# Substitutions in a nanobody against a Mug135-like protein

The surface this nanobody covers belongs to the Mug135-like C-terminal domain-containing protein of Mycena albidolilacea. It combines a helical stretch rich in charged side chains, loops that offer both hydrophobic groups and exposed backbone, and part of a second helix.

Target sequence: MCEKAIMELVGGPGAMPAWFQAWNANEFQPLKDAVDAIRIDLATFRAQFANGRCATGHQAPFEVVLFVSGDDPTGAPHNLTAIQNATDITLLSPAELTSYLMGYGLSAQGNPVVRTRRLARHIGYFGLLRI

Starting nanobody: QVQLQESGGGLVQPGGSLRLSCTASESFAYFRALGWYRQISGKERELVARIYYVNGITDYSDSVKGRFTITRDNTKNTVYLQMNSLKRGDTAVYYCNAEKSRFSSSRDIWGQGTQVTVSS

Every structure and binding outcome described here comes from computational prediction, not from measurement. Residues are numbered sequentially along each chain, without an antibody numbering scheme.

In the starting model, the binder's CDR1 loop meets target V68, D71 and P77. CDR2 lies against target F67, P77, H78, S99 and M102, while CDR3 spans the target helix from D33 to I40 and the loop around S69. Each candidate is compared with the parent sequence, meaning the best design so far.

## Y52→M/S106→Y

Binder Y52, in CDR2, rests on target P77, and binder S106, in CDR3, hydrogen-bonds to target D33. Relative to the parent sequence, Y52→M/S106→Y is predicted to strongly disfavor complex formation, and the pair is dropped.

The candidate has no reliable modelled position on the target. Losing an aromatic ring against proline could be costly, as could crowding a small polar site, but the two effects cannot be separated.

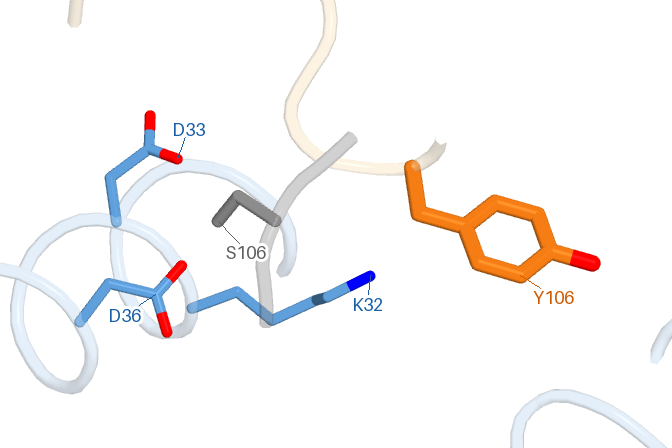
S106→Y laid onto the parent's pose near target K32, D33 and D36, with the old side chain gray, the new one orange and target residues blue. Each close-up shows one of several predicted models, with close polar atoms joined by dashes; the text follows the consensus of the predictions, so the two can differ.

## Y53→F/S105→K

In CDR2, binder Y53 lies against target M102; in CDR3, binder S105 hydrogen-bonds to target D36 through both backbone and side chain. The prediction is that Y53→F/S105→K leaves the binder binding less tightly, so the parent stays.

No dependable arrangement of the complex emerges. Each substitution removes a hydroxyl, and lysine adds length and charge, so either could be responsible.

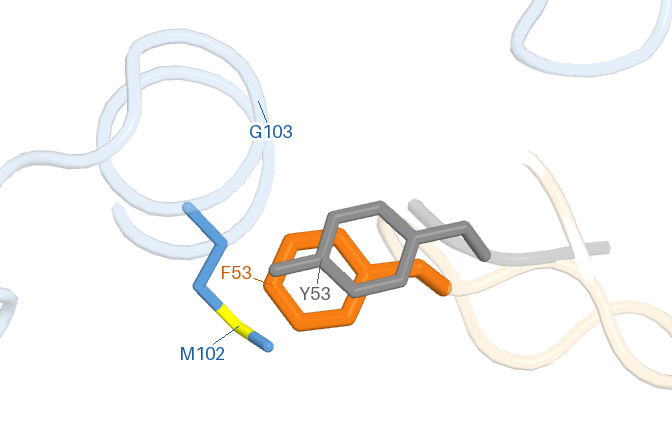
Y53→F beside target M102 and G103.

## S105→G

This candidate removes the side chain of binder S105, a hydrogen-bond partner of target D36. The computed outcome of S105→G is a complex of about unchanged stability, and the parent keeps serine.

Glycine only grazes target K32. Binder S101 and S106 lose their bonds to target S69 and D33, while binder S101, S104 and R107 gain bonds to target D71, K32 and Q29, respectively. CDR3 appears able to trade one set of polar contacts for another.

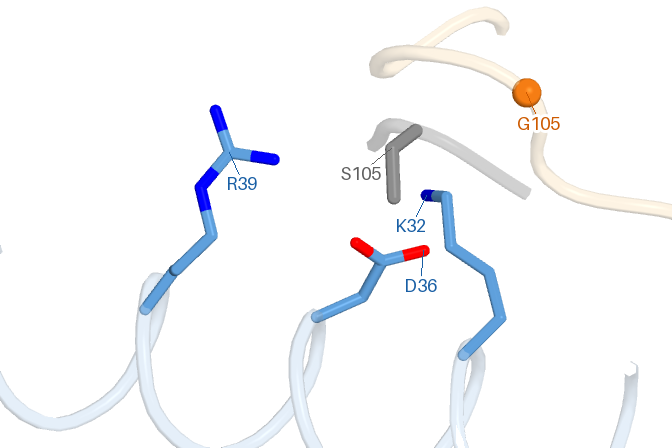
S105→G with target K32, D36 and R39.

## S101→G

Binder S101, in CDR3, hydrogen-bonds to the backbone of target S69. In mutant S101→G, predicted target binding is enhanced, and this candidate becomes the parent sequence.

G101 makes only light contact with target S69 and D71, so its contacts do not explain the gain. Glycine's small size and backbone freedom may let CDR3 settle more comfortably against the target loop.

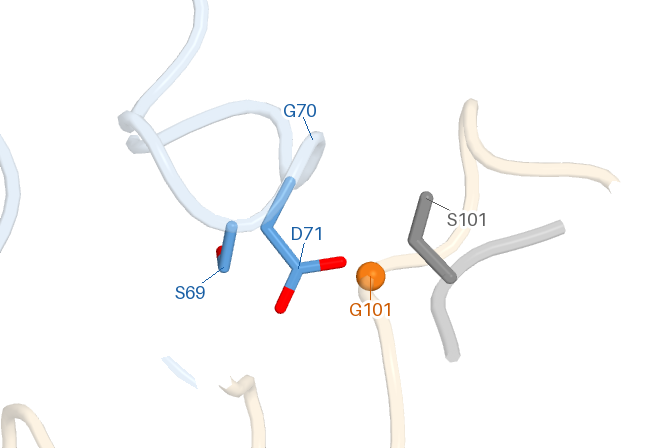
S101→G next to target S69, G70 and D71.

## A29→V

Binder A29, in CDR1, brushes target V68, S69, M102, G103 and G105. According to the model, A29→V likely favors complex formation, and it is carried forward alongside G101.

Valine nestles against target V68, and its backbone hydrogen-bonds to that of target S69. A modestly larger hydrophobic side chain plausibly fills spare room and steadies the two backbones together.

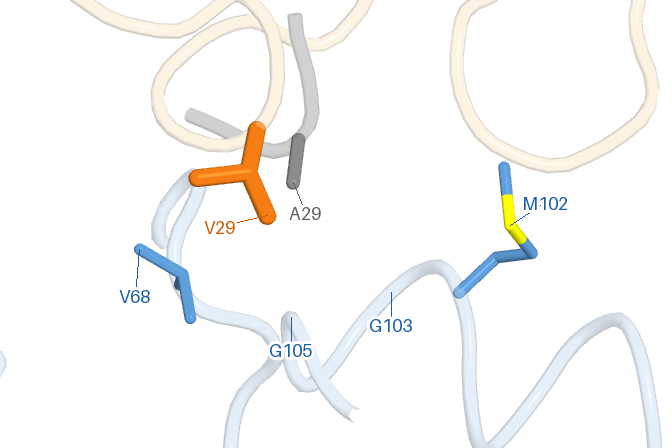
A29→V among target V68, M102, G103 and G105.

## F31→I

Binder F31, also in CDR1, has just a glancing contact with target S69. Relative to the parent sequence, F31→I seems to strongly disfavor the modelled complex, so phenylalanine remains.

Isoleucine has no persistent target contact. Over in CDR3, binder F103 loses a backbone hydrogen bond to target G70 and binder S106 loses a bond to target D36, both present in the current parent. These indirect losses suggest that the ring supports the binder's own loop structure.

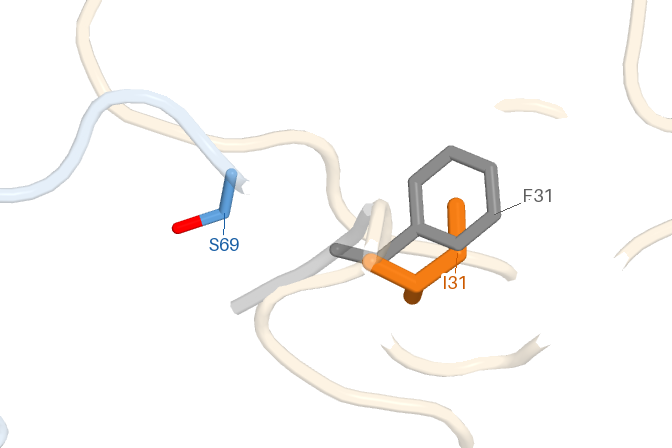
F31→I near target S69.

## N55→Y

Binder N55, in CDR2, bonds to the backbone of target P77 in the starting model, but now only skims target S99. N55→Y is expected to leave the binder binding far less tightly, and it is not kept.

The model cannot place this candidate with confidence. Tyrosine may be too bulky here, or the CDR2 turn may need a backbone shape that asparagine adopts more readily.

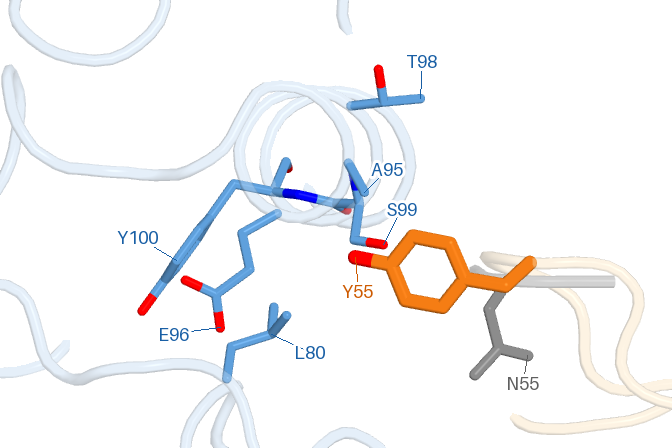
N55→Y laid onto the parent's pose near target L80, A95, E96, T98, S99 and Y100.

## Y30→T

In CDR1, binder Y30 leans on target V68. As computed, Y30→T leaves the stability of the complex roughly unchanged, and the parent retains tyrosine.

Threonine scarcely reaches target V68 and S69, and the backbone bond between binder F103 and target G70 disappears. The ring therefore looks dispensable, perhaps because binder V29 also covers target V68. Losing that backbone bond is also unlikely, by itself, to explain the F31→I result.

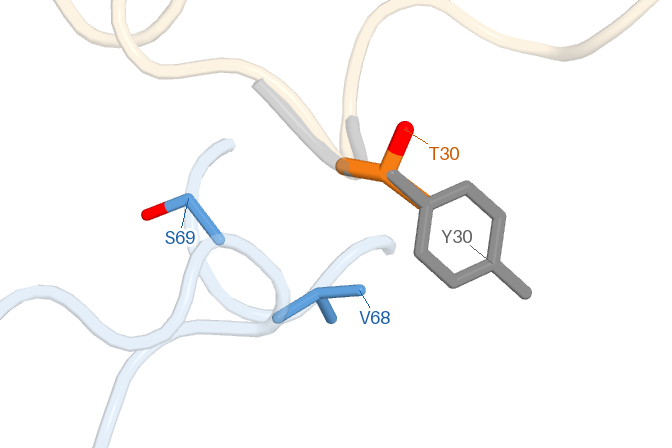
Y30→T beside target V68 and S69.

## V54→L

Binder V54, in CDR2, sits against target F67, H78 and S99. For mutant V54→L, predicted binding is diminished, and valine stays.

Leucine keeps those partners and adds target M102, whose backbone also gains a hydrogen bond from binder Y53. The contacts alone would suggest an improvement. One possibility is that the longer side chain fits only with some strain.

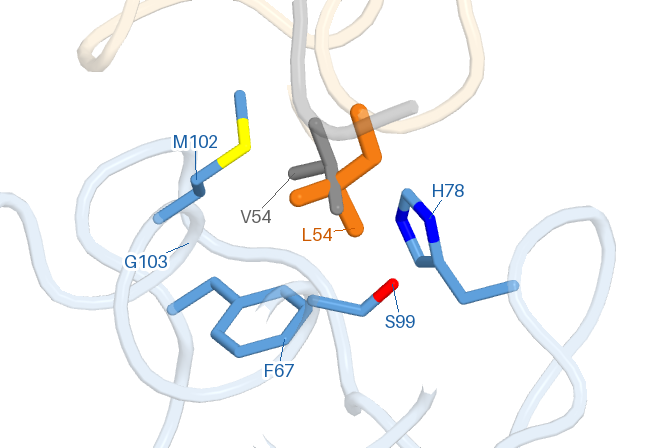
V54→L among target F67, H78, S99, M102 and G103.

## S104→T/S106→T

In the parent's CDR3, S104 hydrogen-bonds to target D36, and S106 to target D33 and D36. S104→T/S106→T likely disfavors complex formation, going by the prediction, and neither substitution is retained.

T104 has no lasting target contact, T106 hardly meets target D33, and binder F103 loses its backbone bond to target G70. Threonine preserves the hydroxyl, but its branching at one or both positions may turn the loop away from the aspartates.

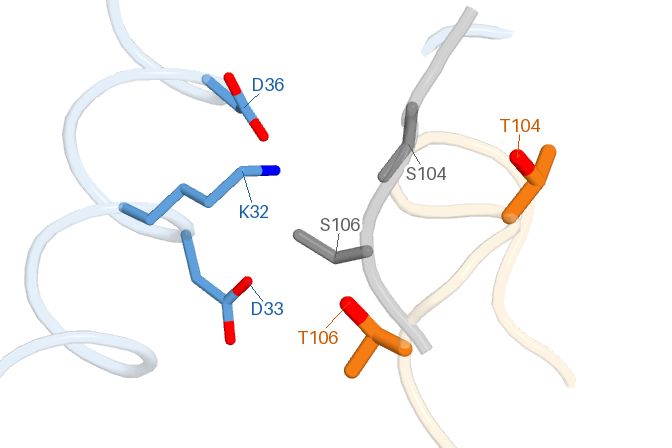
S104→T/S106→T with target K32, D33 and D36.

## F31→R

Here a long, positively charged side chain replaces binder F31, which lightly touches target S69. Compared with the parent sequence, F31→R is predicted to disfavor complex formation by a wide margin, and it is set aside.

Arginine touches target S69 just as lightly, but binder S104 loses its bond to target D36, and binder S106 loses bonds to target D33 and D36. Again a CDR1 substitution disturbs CDR3, consistent with a supporting role for phenylalanine.

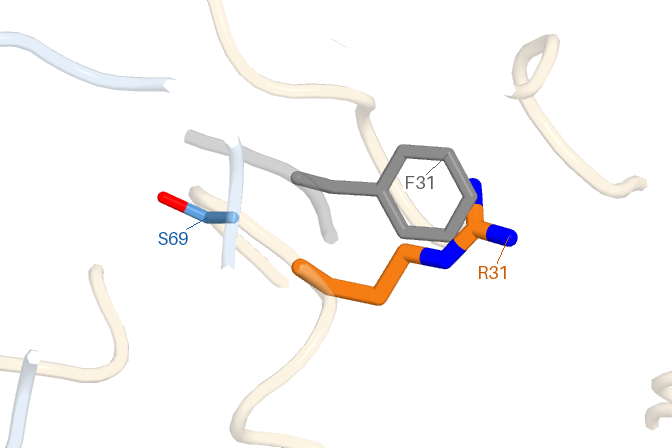
F31→R near target S69.

## V54→Y

This candidate puts an aromatic ring where binder V54 meets target F67, H78 and S99. In the model, V54→Y leaves the binder binding much less tightly, so the parent is unchanged.

Tyrosine still contacts target F67 and H78 and adds a hydrogen bond to the backbone of target P77, but no longer rests on target S99. Together with the leucine result, this suggests a site suited to a compact side chain.

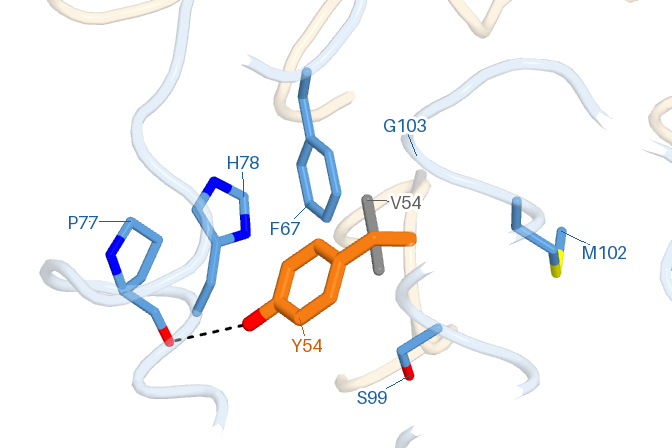
V54→Y among target F67, P77, H78, S99, M102 and G103.

## S105→D

Binder S105 now bonds through its backbone to target K32 and D36, and through its hydroxyl to D36. The predicted outcome of S105→D is a complex about as stable as before, and the substitution is not adopted.

Aspartate replaces those bonds with a salt bridge to target R39. Because this helix carries both charges, a different polar side chain can apparently find a new partner in a roughly even exchange.

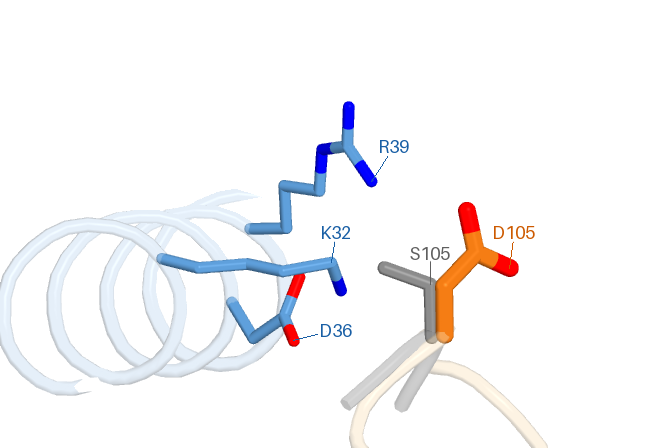
S105→D with target K32, D36 and R39.

## V29→F/Y52→I

Binder V29 contacts target V68 and pairs with the backbone of target S69, while binder Y52 covers target P77. In mutant V29→F/Y52→I, computed binding is greatly diminished, and both parent residues stay.

The bound arrangement is too uncertain to interpret. Phenylalanine may overfill the space that valine occupies. Both candidates that remove binder Y52 fare very poorly, which hints that its ring matters, although neither isolates it.

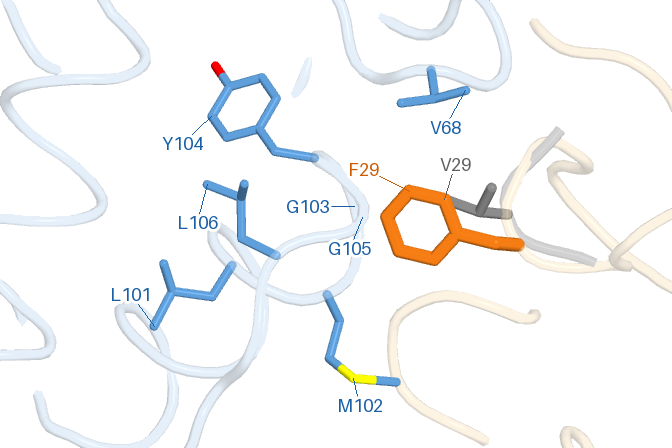
V29→F laid onto the parent's pose near target V68 and L101 through L106.

## R32→H/V54→S

Binder R32, in CDR1, forms a salt bridge with target D71 and lies along target P77; binder V54 occupies the patch at target F67, H78 and S99. R32→H/V54→S is expected to disfavor complex formation strongly, and the pair is discarded.

No trustworthy complex is obtained. Histidine is shorter than arginine and mostly neutral, and serine offers less hydrophobic surface than valine, so either or both could contribute.

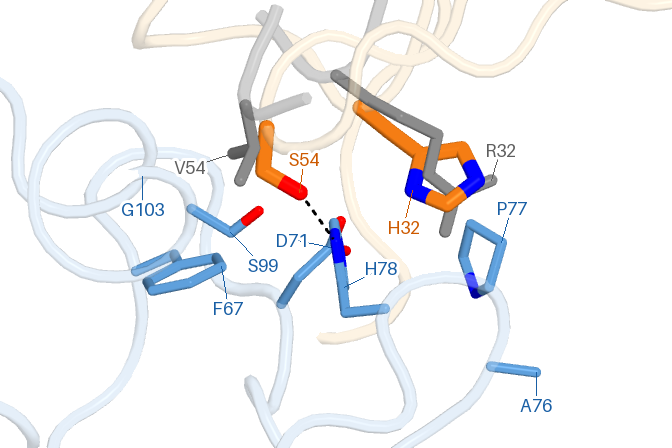
R32→H/V54→S with target F67, D71, A76, P77, H78, S99 and G103.

## F31→Q

Neutral, polar glutamine replaces binder F31 at its marginal contact with target S69. Relative to the parent sequence, F31→Q seems to disfavor the predicted complex, and it is not carried forward.

Glutamine keeps the same faint contact, so the interface offers no clear explanation. The penalty is milder than with isoleucine or arginine, but all three results fit a need for the aromatic ring within the binder.

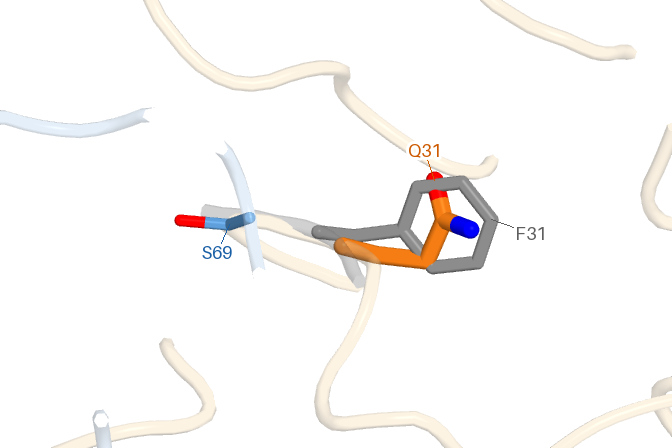
F31→Q near target S69.

## R32→M

This time binder R32, the partner of target D71 and P77, changes alone. R32→M is predicted to leave the binder binding far less tightly, so arginine is retained.

The candidate finds no convincing position on the target. Methionine is long and flexible but cannot form a salt bridge, which points to arginine's charged tip as the important feature.

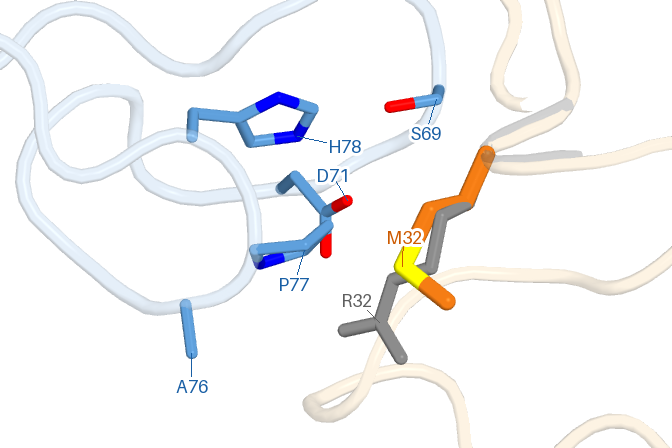
R32→M laid onto the parent's pose near target S69, D71, A76, P77 and H78.

## K100→R/S104→Y

In CDR3, binder K100 makes a salt bridge with target D33, and binder S104 hydrogen-bonds to target D36. As modelled, K100→R/S104→Y stabilizes the complex, and both substitutions join the parent sequence.

R100 preserves the salt bridge. Y104 lies against target D33, D36, A37 and I40 on the helix and S69 and G70 on the loop. Binder R102 gains a backbone bond to target G70, while binder S106 settles against target K32 and D33 and gives up its side-chain bond to target D36. Tyrosine plausibly fills the space between helix and loop, but the gain can be credited only to the pair.

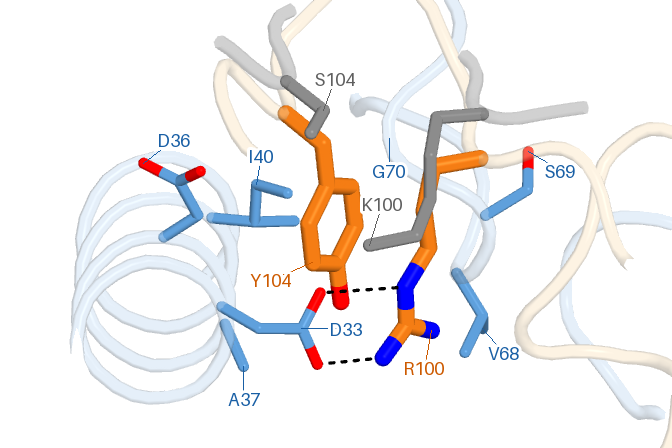
K100→R/S104→Y with target D33, D36, A37, I40, V68, S69 and G70.

## The combined design: A29→V/K100→R/S101→G/S104→Y

The best design overall has this sequence: QVQLQESGGGLVQPGGSLRLSCTASESFVYFRALGWYRQISGKERELVARIYYVNGITDYSDSVKGRFTITRDNTKNTVYLQMNSLKRGDTAVYYCNAERGRFYSSRDIWGQGTQVTVSS

Its predicted binding is far better than that of the starting nanobody, and its interface is modelled with confidence.

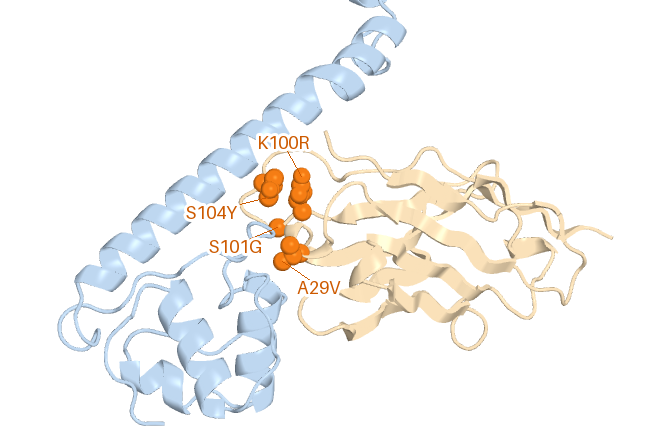
The whole final complex, with the target pale blue, the binder pale orange and the side chains that differ from the start as orange spheres.

## What this target wants from a binder

Along the target loop from V68 to D71, the predictions favor close backbone pairing, supplied by binder V29, G101, R102 and F103. A modest hydrophobic side chain suits position 29, and glycine suits 101. They also favor arginine at binder position 32, opposite target D71, and compact valine at 54, against target F67, H78 and S99. Binder Y52 and Y53 cover target P77 and M102, though neither is varied alone.

At the charged helix, the favored arrangement combines R100, facing target D33, with aromatic F103 and Y104 spanning helix and loop, and a small polar S106. Binder position 105 tolerates glycine or aspartate, and position 30 tolerates threonine, without predicted gain.

The predictions argue against removing the charge at binder position 32, enlarging 54, putting tyrosine at 55, or placing threonine at both 104 and 106. They also favor keeping binder F31, which hardly meets the target yet appears to support the loops that do.